Biochemist: What is the starting design, and how does it sit? These are the sequences.

The target, a CPCC family cysteine-rich protein from Actinomycetes: MPTSDLLPLADAVAVLRDAARTRHLCLGAEGFWLGVDGHRRSLEHILDLSDVSPRNARTNASIALSVIEQWPDDPSRFAVELVLISAAYPCPCCGHRTLGEPPGSYEICAVCFWEDDAVQLRWPTYEGGANRPSLLASQRAYAALGAMEHRFTGLVRAAADTEPLDFGWRPVDLDLDSFEDRGDREADWPDDLTTLYWWRPTFWRSKLPRT

The starting 94-residue minibinder: MEMEKKLREFFEEDNVSEELQEKLLEFFRDKWKEYIAKYSANSPIEDLYKVVDELIDSIDEIASKYLDAREAAQIAIRSTAIFKRFFIAALASQ

Backbone model:
Amino acid sequence: MPTSDLLPLADAVAVLRDAARTRHLCLGAEGFWLGVDGHRRSLEHILDLSDVSPRNARTNASIALSVIEQWPDDPSRFAVELVLISAAYPCPCCGHRTLGEPPGSYEICAVCFWEDDAVQLRWPTYEGGANRPSLLASQRAYAALGAMEHRFTGLVRAAADTEPLDFGWRPVDLDLDSFEDRGDREADWPDDLTTLYWWRPTFWRSKLPRT
Amino acid sequence: MEMEKKLREFFEEDNVSEELQEKLLEFFRDKWKEYIAKYSANSPIEDLYKVVDELIDSIDEIASKYLDAREAAQIAIRSTAIFKRFFIAALASQ
């Protein structure tokens, strides 16, 4: 019978060292003593990290490493269970969870080459931001060409299995989605920029259900 | 500075050789000094696009001595995007 999620210490360390690249947020770790009658949780080897923000994935991994590297390194007697969750954010151009930070990171999506400019997310028809075309134009280019702009078709790649579409994702539809005009009477930016994701129930303007 | 820290993290994640990292970091440091003196928050967006294109071309030329064409273009575009993020922030704080 396989013991799922239990790792030798060296393997748990390797997973944590690669957490930023694999877009995982470490929430904690537990140590287990291995015996002939099965395994038992160690009361001396429990790590619970309270910060669950995907923005802190590198910091959480570093904290976890500093703690568990002191744990027993004997694979016949001791194993580690890591608690990991996906830390990726969706790209608003292609919908795949390829970004490591919330909106406004200026990170370039590897799937479609959209650069993460929160102004162009908040105003999907805005041209001349970090991306020369607007988000809406970029979504159309992605659908037609596989990249947000023709010049990047040789540089993009297909989404990896670890980069699924965000749940409920769809392109901007100006007939369905409410976006304010840029300029006069702009609302303040939301504290949580993920509420700019129009396809999610948490969309900041969906609380005002009019078109 | 913070820009160099982020560039080193990117280069490490992309397995860029130490020699190439050093050449690129020296290039970005020199360009930072040049561009921060030349531009301001009031510069038109066309100036920023020109800066970005010049950096991409220069980084691509440097990286092409170490990497194939696709890899060099990836490094040039992505490292320039990191520089641009900090450069825009620095201009805004003047």

Structural biologist: All structures and shifts in binding here are predictions rather than measurements. The binder mainly uses helices 3 and 4. On helix 3, Tyr49 hydrogen-bonds to the target's Gly128 and Gly129 backbone, and Asp53 pairs with target Arg132. Helix 4 covers the target's Tyr106, Ile108, Phe113 and Leu155, while its Lys84 and Arg85 form salt bridges to target Glu115 and Glu101.

Biochemist: What does the first step, K6R+K84R, do?

Structural biologist: It comes out ahead in the prediction and becomes the incumbent, the design that later changes build on. Binder residue 84 trades its salt bridge for a hydrogen bond to the target's Gly129 backbone and contact with Ala130. Residue 6, on helix 1, makes no lasting contact either way, so K84R is the likelier contributor, though it isn't isolated.

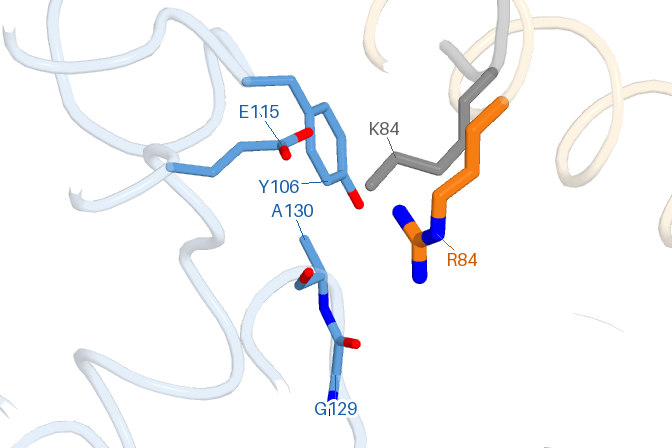
K84R, with the old side chain gray, the new one orange, and target Tyr106, Glu115, Gly129 and Ala130 blue. Each close-up shows one of several predicted models, with close polar atoms joined by dashes; the text goes by what most predictions agree on, which may be fewer bonds.

Biochemist: And R6L+Q74I?

Structural biologist: That is a poorer predicted binder. On helix 4, Gln74 touches target Phe113 and hydrogen-bonds to the Leu155 backbone. Isoleucine only rests against Leu155, so the missing amide may matter. Binder Leu6 stays unengaged.

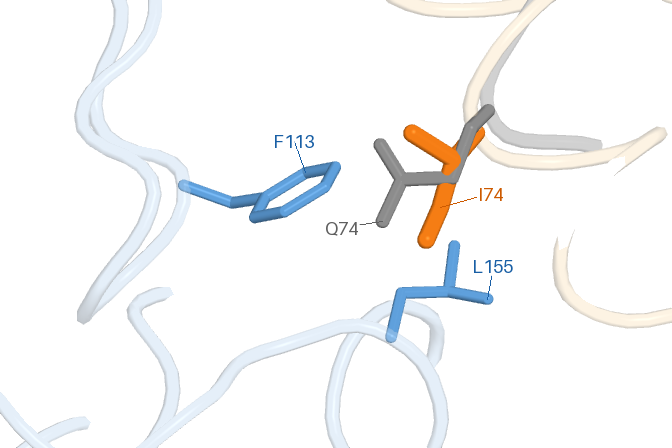
Q74I beside target Phe113 and Leu155.

Biochemist: What about A81H+R85F?

Structural biologist: It comes out far behind in the prediction. Binder Ala81 grazes target Ile108 and Glu115, whereas histidine presses on the first and hydrogen-bonds to the second. But binder Phe85 loses arginine's contact with target Tyr106, and binder Tyr49 loosens its hold on the glycine loop.

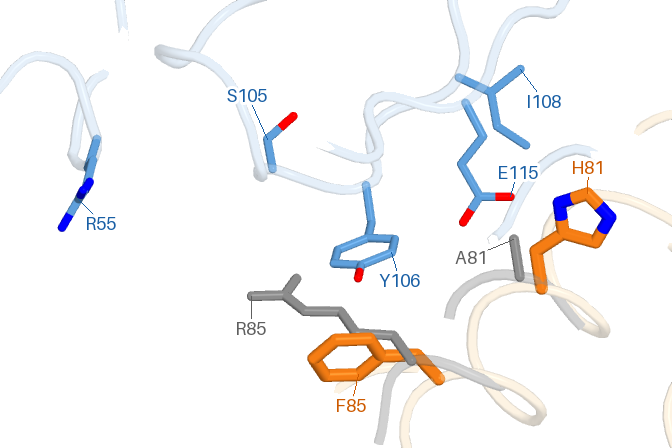
A81H+R85F near target Tyr106, Ile108 and Glu115.

Biochemist: How does D53E+A81S fare?

Structural biologist: It is a much poorer predicted binder. The longer acid at binder position 53 switches from target Arg132 to Arg151, and binder Ser81 hydrogen-bonds to the target's Ile108 backbone. The binder shifts, and its Arg70 leaves target Leu155, so new bonds may come at the expense of old ones.

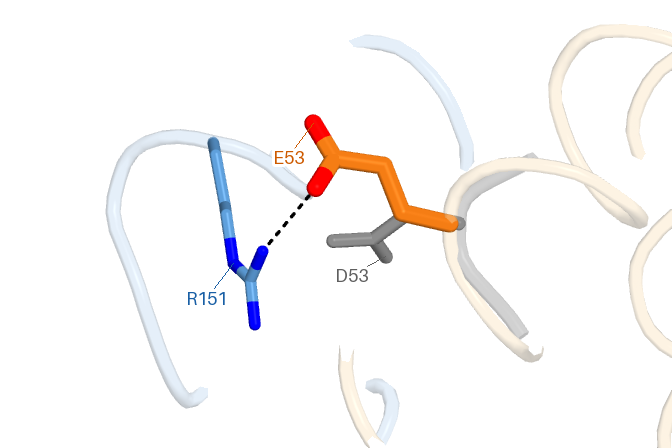
D53E by target Arg151, with the old binder overlaid on the new pose.

Biochemist: And R6E+A81H?

Structural biologist: The prediction puts it far behind. Binder Glu6 finds no partner. Binder His81 again bonds to target Glu115, and binder Tyr49 again loses contacts with target Gly128 and Gly129. The repetition suggests that histidine is too bulky to let both helices settle.

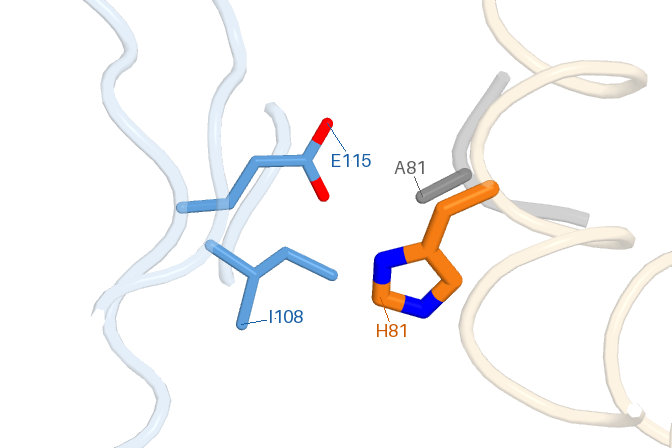
A81H with target Ile108 and Glu115.

Biochemist: What happens with E13Y+D53A?

Structural biologist: It comes out far behind, with no reliable placement predicted. Glu13, on helix 1, has no stable contact in the incumbent, so I suspect the removal of the acid that pairs with target Arg132.

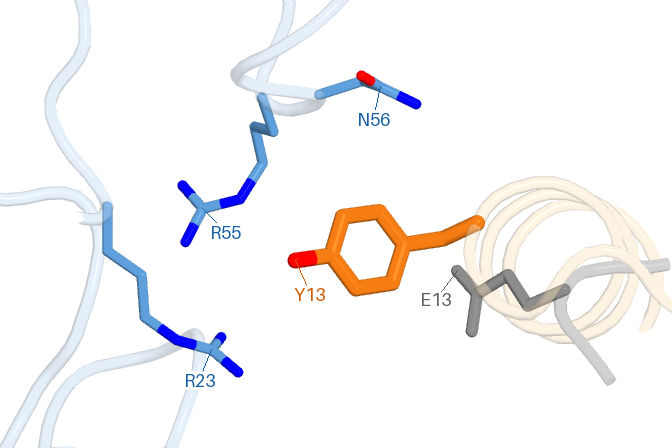
E13Y with target Arg23, Arg55 and Asn56.

Biochemist: And D53E+R84N?

Structural biologist: This is a poorer predicted binder, and it sits differently. Binder residue 53 leaves target Arg132 to hydrogen-bond with Asn56, while binder residue 84 leaves target Gly129 and Ala130 for Ser66. The original pair may help locate the binder.

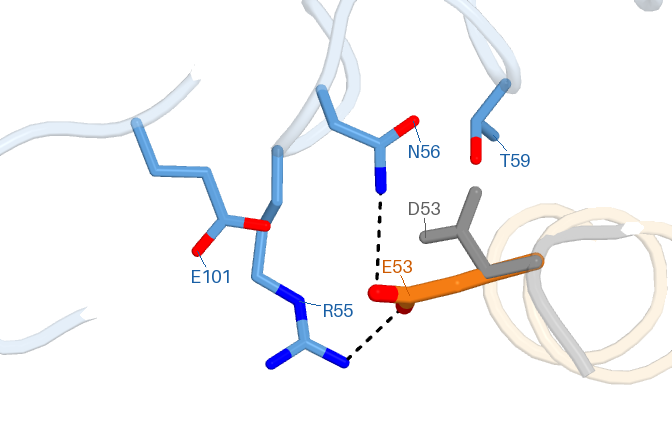
D53E near target Arg55, Asn56 and Thr59, with the old binder overlaid on the new pose.

Biochemist: What does A73L+I77W give?

Structural biologist: A better predicted binder, and both changes are kept. These helix 4 positions retain their partners, target Leu155 for residue 73 and target Phe113 and Phe152 for residue 77. Larger side chains plausibly bury this hydrophobic patch more fully. Binder Arg6 and Arg84 also gain salt bridges to target Glu101 and Glu115, respectively.

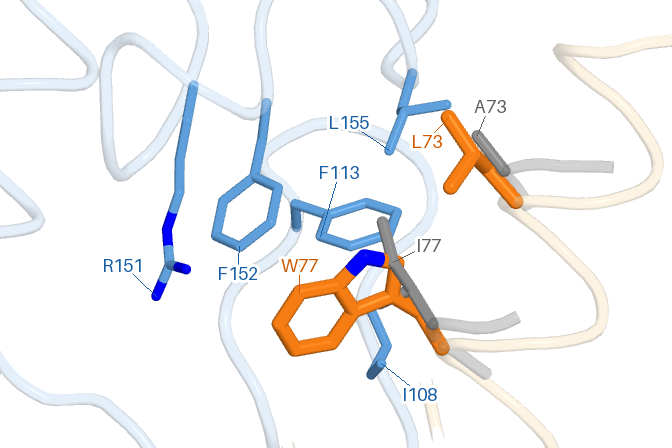
A73L+I77W among target Phe113, Arg151, Phe152 and Leu155.

Biochemist: How about I45L+D53N+R70E?

Structural biologist: It comes out ahead in the prediction and takes over as incumbent. On helix 3, residue 45 goes from grazing target Gly128 to nestling against Val119. Binder Asn53 gives up the salt bridge and hydrogen-bonds to the target's Gly129 backbone. On helix 4, Glu70 lies against target Gly154 and Leu155 without arginine's backbone bonds. The binder shifts, bringing its Tyr49 onto target Asp117 and Tyr126. No single change can take the credit.

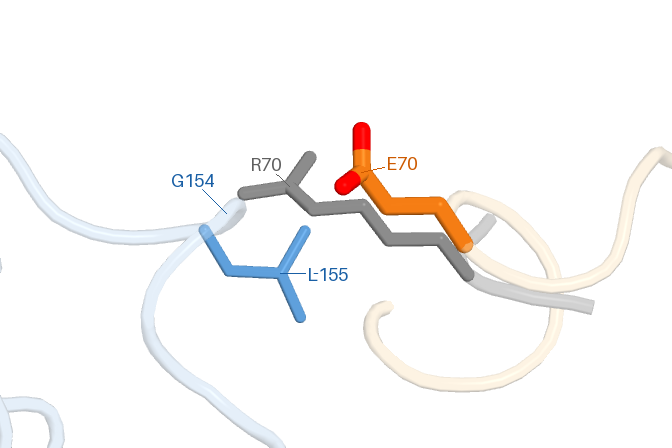
R70E by target Gly154 and Leu155, with the old binder overlaid on the new pose.

Biochemist: And E46K+R84W?

Structural biologist: That falls far behind in the prediction, and its placement is uncertain. In the incumbent, Glu46 on helix 3 bonds to target Tyr126 and Arg182, and binder Arg84 pairs with target Glu115. Lysine reverses one charge and tryptophan removes the other, probably costing both salt bridges.

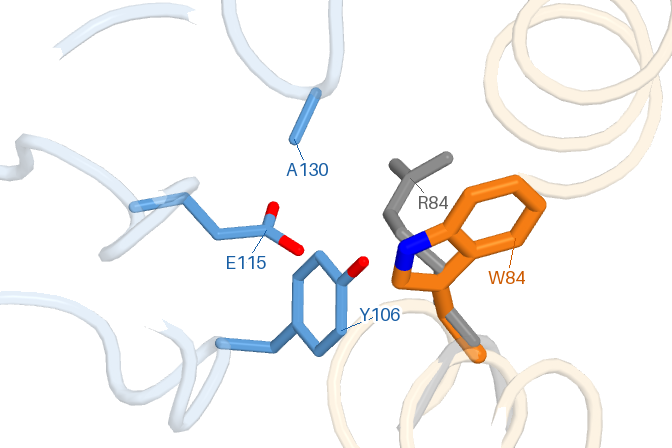
R84W overlaid on the earlier pose, with target Tyr106, Glu115 and Ala130.

Biochemist: What about E13W+L45M+E70D?

Structural biologist: It comes out about level in the prediction, so the incumbent stays. Binder Met45 keeps target Val119 and adds Tyr126 and Arg182, the shorter binder Asp70 loses target Gly154, and binder Trp13 remains unengaged. Gains and losses may cancel.

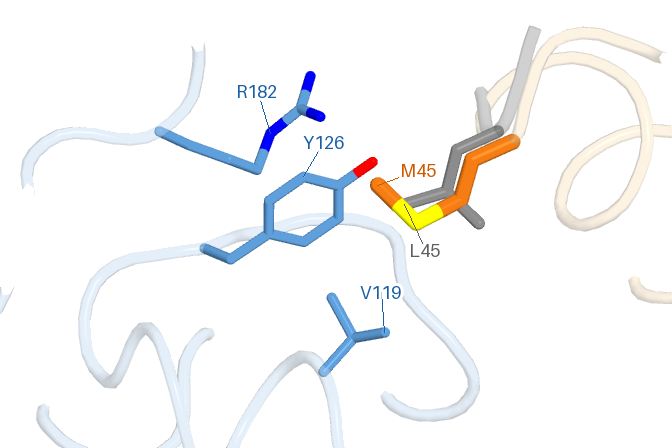
L45M with target Val119, Tyr126 and Arg182.

Biochemist: And Y49I+R78F+R85Q?

Structural biologist: It is a far poorer predicted binder, without a dependable pose. The binder loses the Tyr49 hydroxyl that can bond to target Asp117, the Arg85 charge facing target Glu101, and the Arg78 chain lying across target Ile108 and Phe113. Any of these could matter.

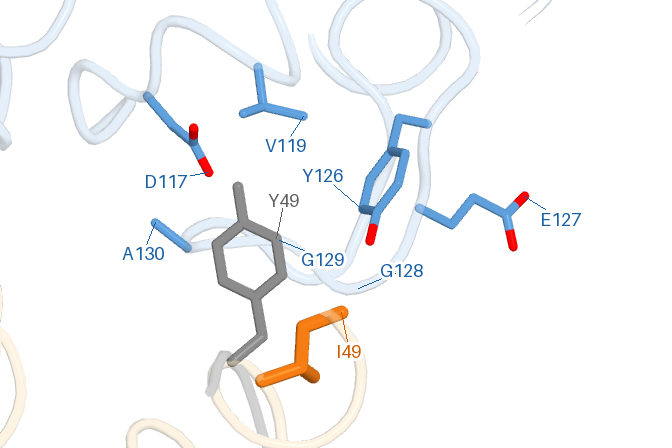
Y49I overlaid on the earlier pose, with target Asp117, Tyr126 and Gly129.

Biochemist: How does R6T+R85K do?

Structural biologist: It lands far behind in the prediction. Binder Arg85 pairs with target Glu101, bonds to the Ser105 backbone and leans on Tyr106. Lysine holds none of these, and the pose shifts. With binder residue 6 unengaged either way, I infer that arginine's flat guanidinium group offers more than charge.

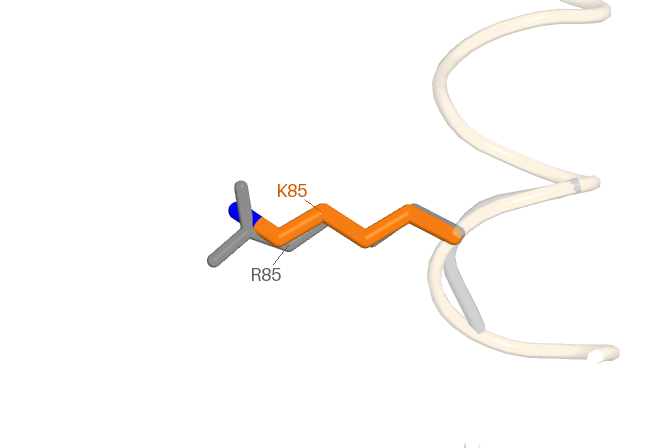
R85K, with the old binder overlaid on the new pose and no target residue near enough to draw.

Biochemist: And S64K+R78Q?

Structural biologist: Predicted binding is about unchanged, and neither change is kept. Residue 64, on helix 3, has no lasting contact either way. Binder Gln78 keeps target Ile108 but drops Phe113, suggesting some latitude there.

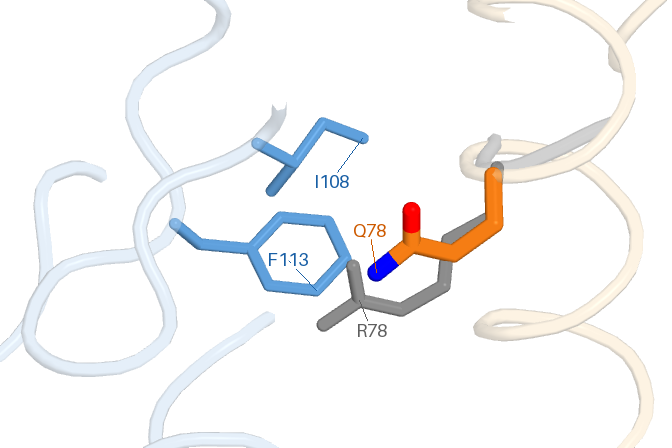
R78Q beside target Ile108 and Phe113.

Biochemist: What comes of R6K+E46I+R84W?

Structural biologist: A much poorer predicted binder that cannot be placed reliably. Binder residue 6 has no steady contact to lose, but the partners of target Arg182 and Glu115 again disappear together, so their importance can't be separated.

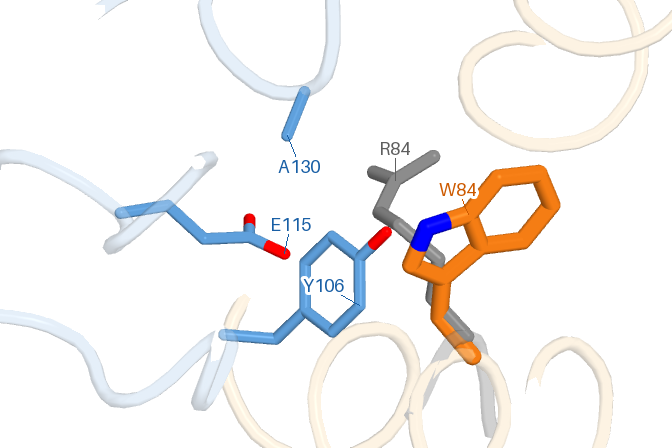
R84W against target Tyr106, Glu115 and Ala130, overlaid on the earlier pose.

Biochemist: And L73N+R78N+I88F?

Structural biologist: It comes out far behind in the prediction, with no trustworthy pose. Binder Leu73 lies against target Arg151, Phe152 and Leu155, and short, polar asparagines here and at 78 probably cover the hydrophobic surface poorly. Phenylalanine might also disturb binder Ile88's fit against target Tyr106.

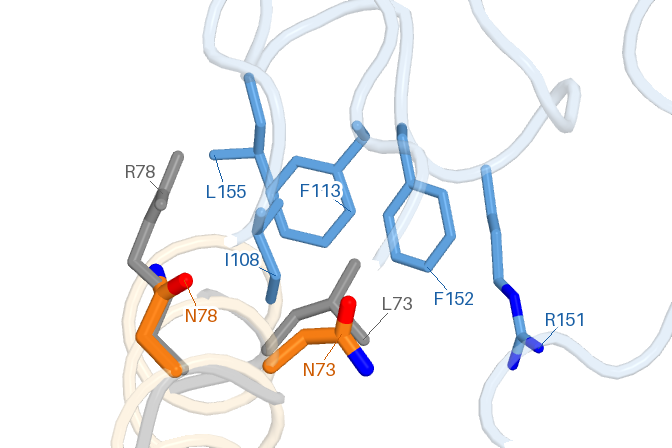
L73N+R78N overlaid on the earlier pose, with target Ile108, Phe113, Phe152 and Leu155.

Biochemist: What about E13N+N53V?

Structural biologist: It is a far poorer predicted binder, and where it sits is unclear. Binder Glu13 has no stable partner, while valine cannot reproduce binder Asn53's side-chain hydrogen bonding at target Gly129, which seems the likelier cause.

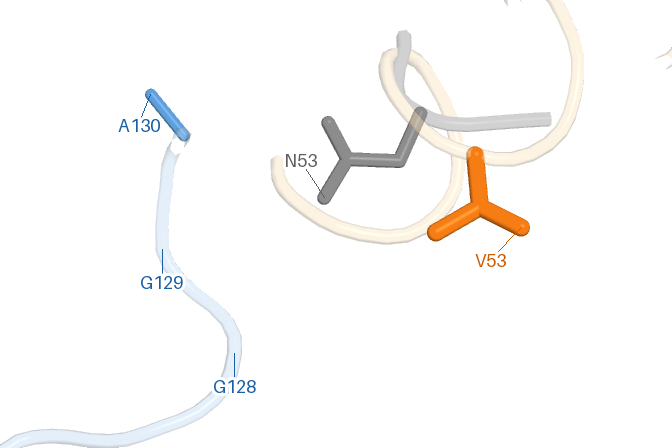
N53V overlaid on the earlier pose, with target Gly128, Gly129 and Ala130.

Biochemist: Which design is best overall?

Structural biologist: The one carrying K6R+I45L+D53N+R70E+A73L+I77W+K84R. It is a far better predicted binder than the start, with a confidently modelled interface.

Its sequence: MEMEKRLREFFEEDNVSEELQEKLLEFFRDKWKEYIAKYSANSPLEDLYKVVNELIDSIDEIASKYLDAEEALQIAWRSTAIFRRFFIAALASQ

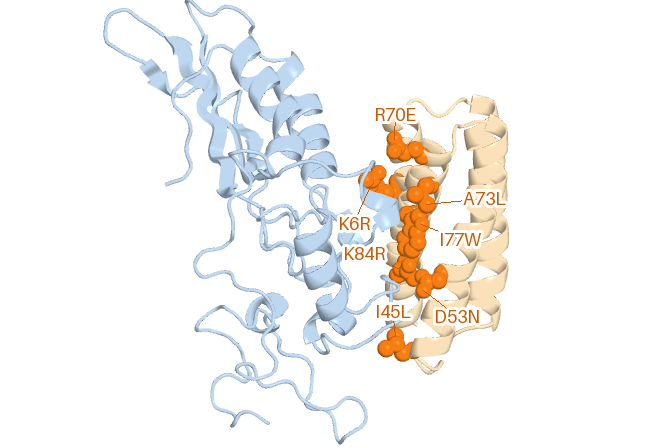
The final complex, with the target pale blue, the binder pale orange and side chains that differ from the start as orange spheres.

Biochemist: So what does this target want from a binder?

Structural biologist: On helix 4, the predictions favor large hydrophobic residues, Leu73 and Trp77, over the target's Phe113, Phe152 and Leu155 patch. They also favor a small Ala81, and arginines at 84 and 85 facing target Glu115, Glu101 and Tyr106. On helix 3, they favor a nonpolar residue 45 against target Val119, an acid at 46 for target Arg182, tyrosine at 49 for target Asp117 and Tyr126, and a short hydrogen-bonding residue at 53.

Because changes come in groups, these preferences are inferences. With that caution, the predictions argue against histidine at 81, tryptophan at 84, isoleucine at 74, a polar residue at 73, longer or nonpolar residues at 53, and replacing Arg85, even with lysine.